Fitting a nanobody to a DUF732 domain-containing protein

A tyrosine sits on one helix of this DUF732 domain-containing protein, its bulky ring just a turn away from a tiny glycine and an alanine. Around it lies a mostly helical surface that mixes hydrophobic and acidic side chains. This is the target site for a series of nanobody variants, each made from the current lead and compared with it. The structures and binding effects may be plausible, but all are computed and none is measured.

The target: MRVTASLATLLILVGCGSSEDENKLTTKDKAYVKVVREEITGVQDMSDEKLVALAITACEVSSSGENFFETIRKISAYNLTESDASYLTGAAFAAYCPENLEKLDQ

The starting nanobody: EVQLVESGGGLVQPGRSLTLSCAASGFTIRGLLLGWYRQAPGKQRELVAAILPEMIGYADSVKGRFTISRDNAKNSIYLQMNSLRPEDTALYYCAANDLRSIQLYWGQGTQVTVSS

A model of the two together, with the target as the first chain:
Amino acid sequence: MRVTASLATLLILVGCGSSEDENKLTTKDKAYVKVVREEITGVQDMSDEKLVALAITACEVSSSGENFFETIRKISAYNLTESDASYLTGAAFAAYCPENLEKLDQ
Amino acid sequence: EVQLVESGGGLVQPGRSLTLSCAASGFTIRGLLLGWYRQAPGKQRELVAAILPEMIGYADSVKGRFTISRDNAKNSIYLQMNSLRPEDTALYYCAANDLRSIQLYWGQGTQVTVSS
């Protein structure tokens, strides 16, 4: 019995694992990162991509039903003071989920 | 005393433009999250637009028609409203949030009425 193994070496070109386009920051992302880095000292060691991801997390937490103070508390778990987490959360809402700006007094 | 005072409201015809202004006193708007909100009779207050130094968010219903801006030197916030529609009729409020101290200030509102 013959075993015919055709090795079609489909090199998944390394581009799938090294594509910068999937991690590329938009103009909005860059504006958000700039403001947050200028106003918050506790984020100096975070990458730009991590700062944007944290903003998306704040939007998701708030949209799931958490009030503003609970959202701040969850964001502060990323080694931020409550003051820095509050600023980051408000900036995230302005940039990515402005409907949550109706919750700032909760 | 801390105040936000809106002005520039009025009666305008559909399709026209109006500029709202909001003057802050007793505190500086620099670095604050600033916003315009509106409330029509029988409806909940809704966001219209918000601004931080380099970021702006708009409600979908006003995108492309309204522009928020700030002037830190005049301690003032503006809303340029173009292509006004009857459904834009509402009491418009200016708001300023000091996100670091979690301090929120509201104005008393200025009426915008869009009617033939």

Residues are numbered sequentially along each chain, without an antibody numbering scheme.

Round 1 tries L99F in CDR3, and it ranks worse. The original leucine rests against the target's Tyr87 and Gly90 while its backbone hydrogen-bonds to Ser86. The variant cannot be placed reliably, so a poor fit for the larger ring is only an inference.

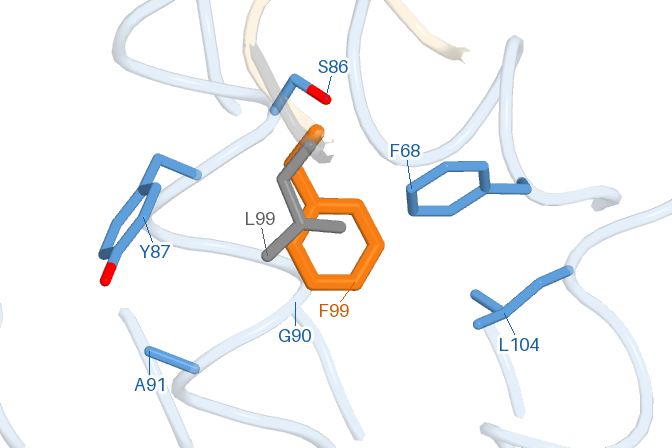
L99F near the target's Ser86, Tyr87 and Gly90, with the old side chain gray, the new one orange and target residues blue. These views use one predicted model apiece and draw its polar contacts as dashes; the discussion ignores those that don't recur across predictions.

Round 2 makes E54G in CDR2, leaving predicted binding essentially unchanged. Glutamate forms a salt bridge with the target's Lys34 and touches Val35, but also lies near the negative Glu38. Glycine only grazes Ala31 and Val35, so losing an attraction and a repulsion may even out. The starting design stays.

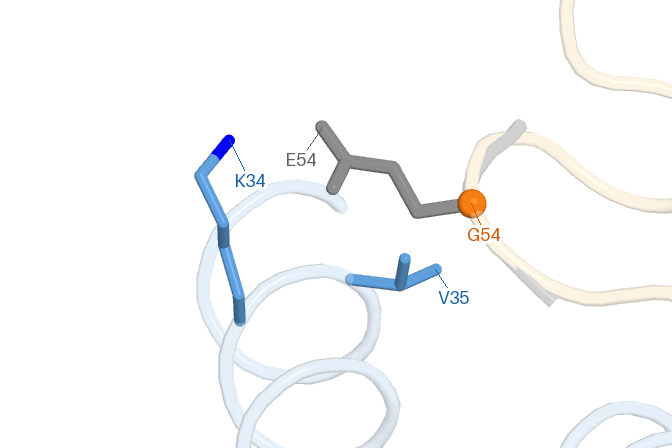
E54G beside the target's Lys34 and Val35.

Round 3 combines E54Y with R100N in CDR3 and ranks far worse. Arg100 makes a salt bridge to the target's Asp84 and hydrogen-bonds to Glu39 and Ser83. A short, neutral asparagine cannot supply that charge, though the binding mode is uncertain and the tyrosine may share the blame.

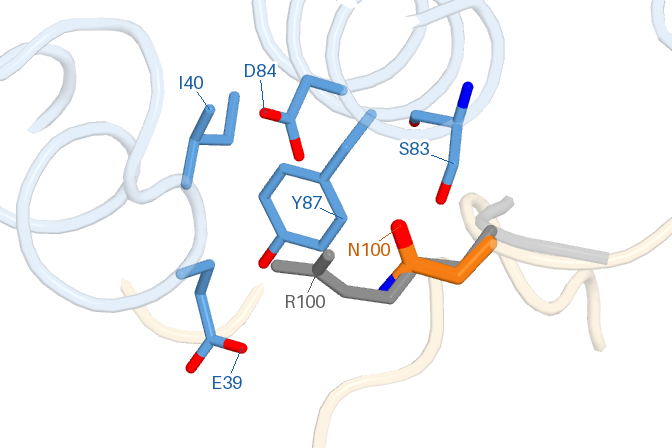
R100N overlaid on the earlier pose, near the target's Glu39, Ser83 and Asp84.

In round 4, L33V in CDR1 and E54A sharply reduce predicted binding. Leu33 lightly brushes the target's Gly90, Ala94, Leu101 and Leu104, and the variant has no dependable structure. Since position 54 tolerates glycine, suspicion leans toward the valine.

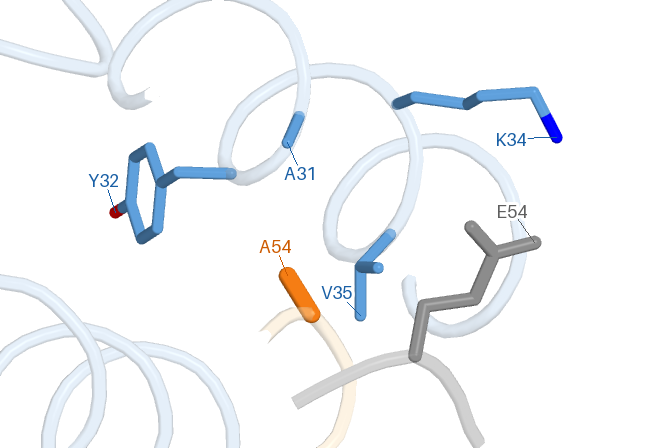
E54A near the target's Ala31, Lys34 and Val35.

Round 5, L99T, ranks far worse. The model cannot settle on a complex, but a short, polar threonine probably covers the target's Tyr87 and Gly90 less well than leucine does.

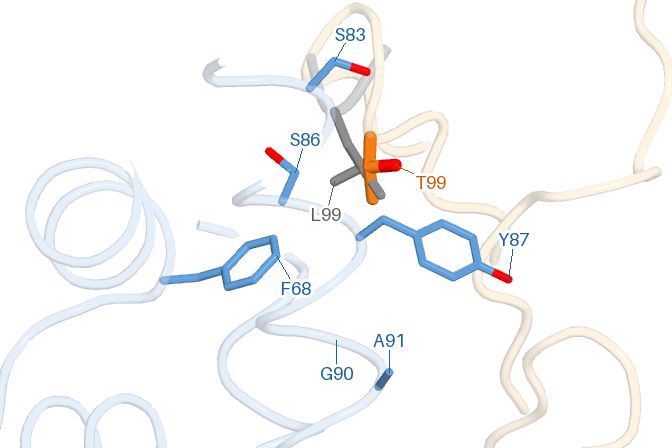
L99T among the target's Ser86, Tyr87 and Gly90.

Round 6 pairs L99H with I102W, and predicted binding is greatly reduced. Ile102, also in CDR3, lies against the target's Phe69 and Ser86. Two aliphatic side chains become rings, one polar and one very large, and their effects cannot be separated. Where they would sit is unclear.

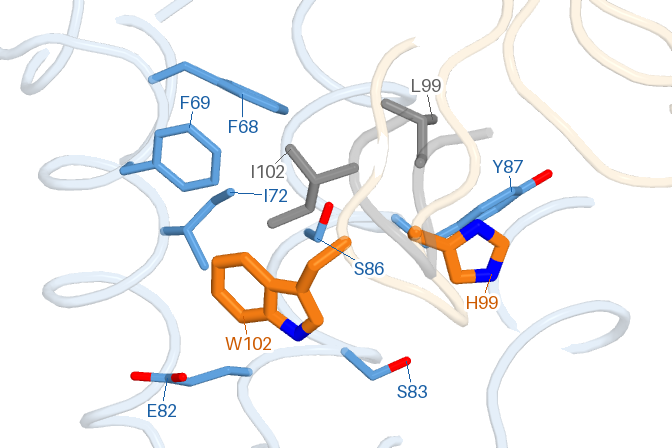
L99H and I102W near the target's Phe68, Phe69, Ser86 and Tyr87.

With L33F, round 7 ranks far worse. The leucine's light contacts hardly explain so large a drop, and the variant's placement is uncertain. Perhaps there is too little room for a ring.

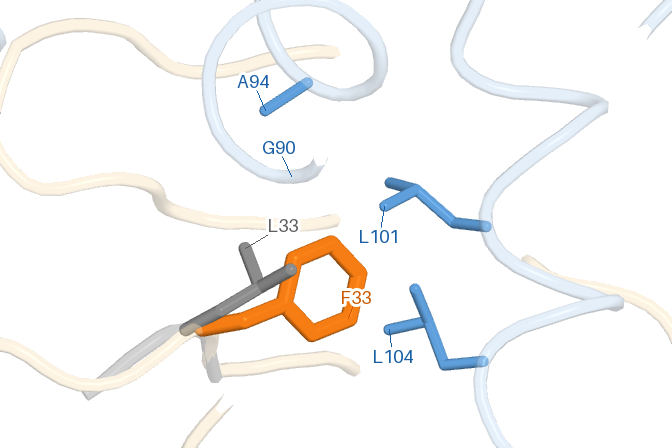
L33F overlaid on the earlier pose, facing the target's Gly90, Ala94, Leu101 and Leu104.

Round 8 brings G31F in CDR1 and L104S in CDR3, and predicted binding is improved. Gly31 skims the target's Tyr87, whereas Phe31 skims Glu39. The nanobody's Leu104 leans on the target's Asp105, and serine makes only faint contact there. Elsewhere, the nanobody's Leu33, Leu99 and Ile102 gain packing against the target's Leu101, Leu104 and Phe68, respectively, while its Leu47 loses packing on Glu102. The loops may settle more snugly, though neither swap can be credited alone. Both enter the current lead.

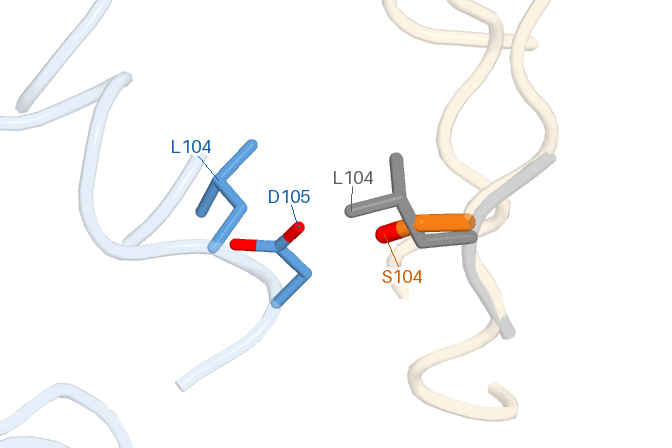
The nanobody's L104S beside the target's Leu104 and Asp105.

Round 9 tries M55I in CDR2, which ranks far better. Methionine spans the target's Ala31, Tyr32, Val35, Ala91 and Ala95. Isoleucine keeps Tyr32, Val35 and Ala95 and adds Ala94. A compact, less flexible side chain plausibly suits this alanine-rich patch, and the swap is carried forward.

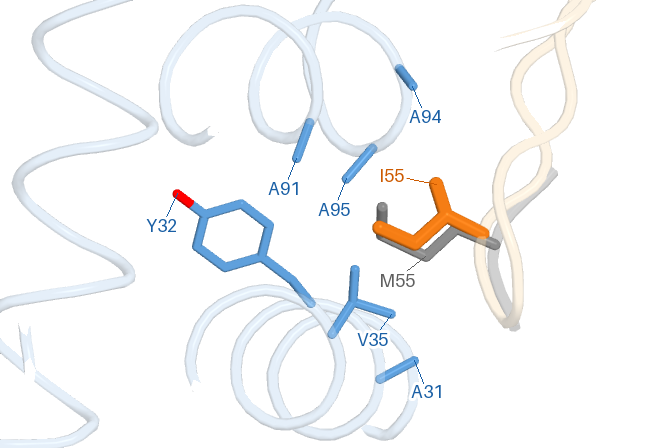
M55I against the target's Tyr32, Val35, Ala94 and Ala95.

L99T and I102V, together in round 10, reduce predicted binding steeply. In the current lead, Leu99 touches the target's Tyr87, Gly90 and Leu104, and Ile102 meets Phe68 and Phe69. No trustworthy complex emerges, but shortening both side chains probably weakens that hydrophobic packing.

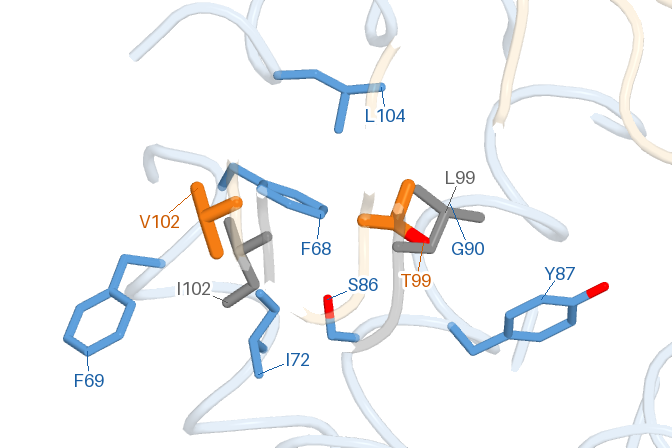
L99T and I102V near the target's Phe68, Phe69, Tyr87 and Gly90.

Round 11 introduces I55F with N97W in CDR3, and the pair ranks far worse. Phe55 trades the target's Ala94 for Ala31. Trp97 keeps asparagine's contact with the target's Leu104 and adds Asp105. These modest changes do not explain the loss, although the extra bulk may strain the fit.

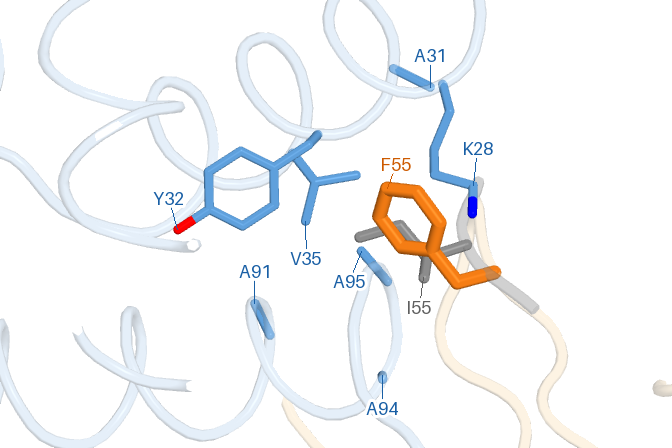
I55F among the target's Ala31, Tyr32, Val35 and Ala95.

In round 12, G57H in CDR2 reduces predicted binding. Glycine sits just within reach of the target's Ala94 and Pro98, and histidine presses on Pro98. Meanwhile the nanobody's Leu47 loses that proline, and its Tyr37 loses both packing and a hydrogen bond to the target's Leu101. The new side chain seems to nudge the framework away.

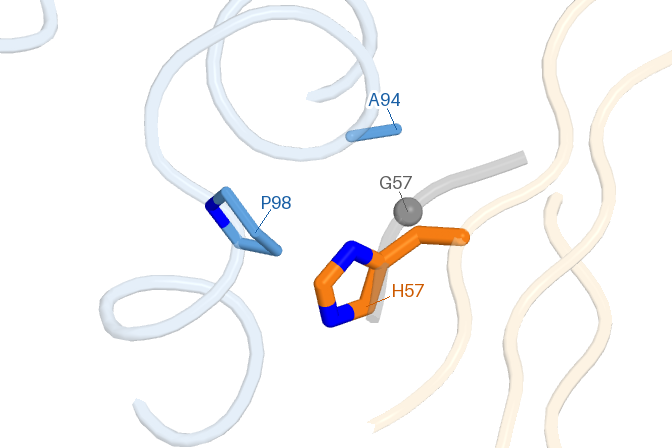
G57H beside the target's Ala94 and Pro98.

Round 13, N97Y plus L99F, ranks far worse. Both rings reach the target's Phe68, and Tyr97 hydrogen-bonds to the backbone of the target's Leu104. However, the nanobody's Arg100 loses its salt bridge to Asp84 and its hydrogen bond to Glu39. The added packing may come at the expense of these polar anchors.

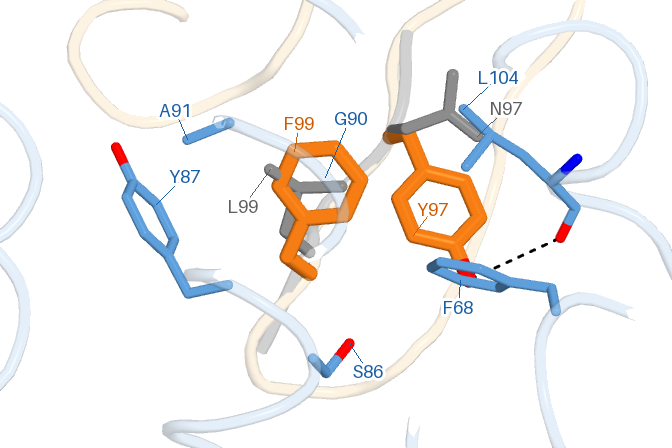
N97Y and L99F near the target's Phe68, Tyr87 and Leu104.

Round 14 puts L52R into CDR2, and predicted binding is much reduced. Leucine rests on the target's Ala91. The variant's orientation is unresolved, but a long, charged side chain is probably a poor match for this nonpolar spot.

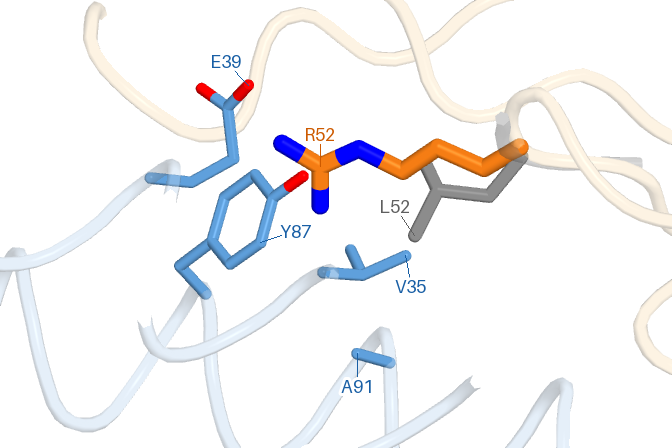
L52R overlaid on the earlier pose, near the target's Val35, Glu39, Tyr87 and Ala91.

The swaps in round 15 are N97D and I102L, and the design ranks far worse. Asn97 touches the target's Leu104, so aspartate could bring a negative charge near Asp105. Leucine changes the branching that meets the target's Phe68 and Phe69. Either might hurt, and there is no reliable structure to consult.

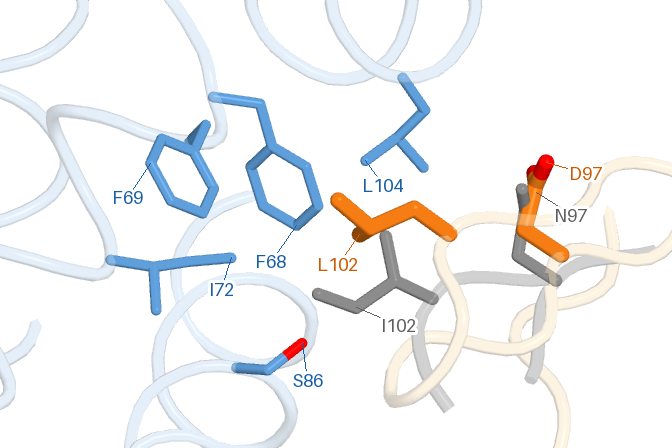
N97D and I102L near the target's Phe68, Phe69 and Leu104.

Round 16 makes P53G in CDR2, and predicted binding is greatly improved. Proline has no consistent contact, and glycine merely grazes the target's Val35. Its neighbors change more: Leu52 gains the target's Val35 and Tyr87, and Ile55 gains Ala31, while Glu54 lets go of Val35. Removing proline's backbone constraint probably lets the loop fit more closely. This becomes the current lead.

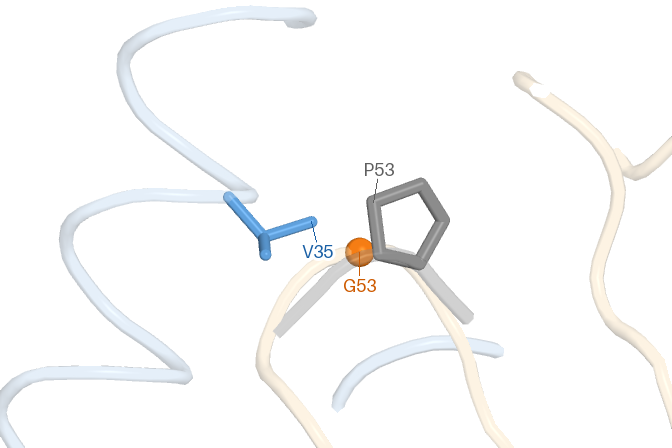
P53G beside the target's Val35.

Round 17 tries S104R, which ranks about the same. Where serine makes little contact, arginine forms a salt bridge with the target's Asp105 and hydrogen-bonds to the backbone of Leu101 and Glu102. The nanobody's Leu47 loses its backbone hydrogen bond to Glu102, which, with the cost of pulling arginine out of water, may offset the gains. Serine stays.

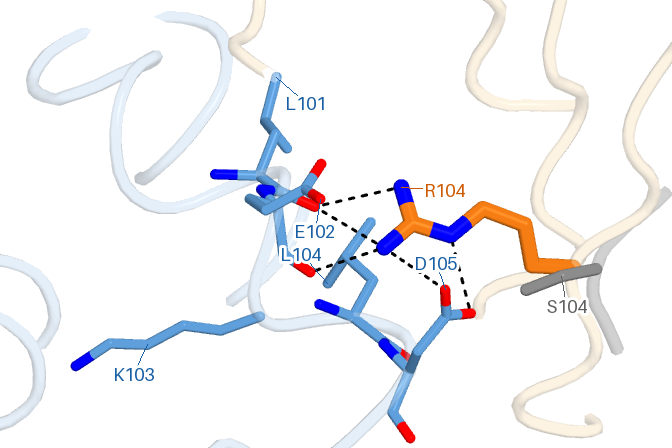
S104R near the target's Leu101, Glu102 and Asp105.

The best design overall is the one from round 16. It carries G31F, P53G, M55I and L104S, ranks far better than the start, and has a confidently predicted interface.

Its sequence: EVQLVESGGGLVQPGRSLTLSCAASGFTIRFLLLGWYRQAPGKQRELVAAILGEIIGYADSVKGRFTISRDNAKNSIYLQMNSLRPEDTALYYCAANDLRSIQSYWGQGTQVTVSS

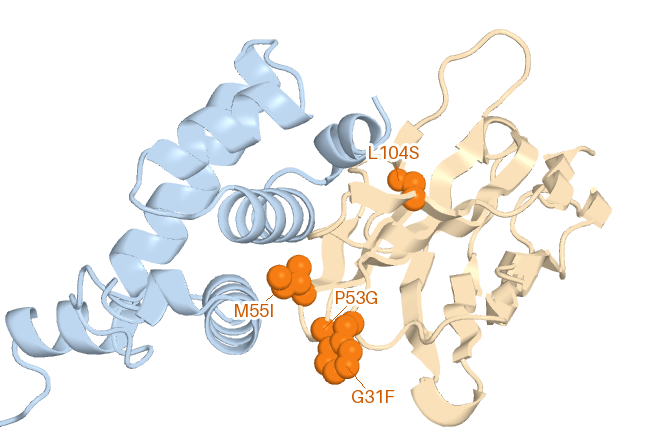
The final complex, with the target pale blue, the nanobody pale orange and the side chains that differ from the start as orange spheres.

Against this target, the predictions favor medium-sized aliphatic side chains at the center of the interface. The nanobody's Leu52 and Leu99 both meet the target's Tyr87, its Ile55 covers the patch around Val35 and Ala94, its Ile102 meets Phe68 and Phe69, and its Leu33 rests on Leu101. Arginines serve the acidic edges, with the nanobody's Arg100 pairing with Asp84 and its Arg45 with Glu102 and Asp105. The framework's Tyr37 and Leu47 add packing around the target's Leu101.

The predictions also favor glycine at nanobody positions 53 and 57, and Phe31 together with Ser104, while positions 54 and 104 allow some variety. They disfavor rings at 33, 57 and 99, threonine at 99, arginine at 52, and combinations that add bulk while giving up Arg100's salt bridge.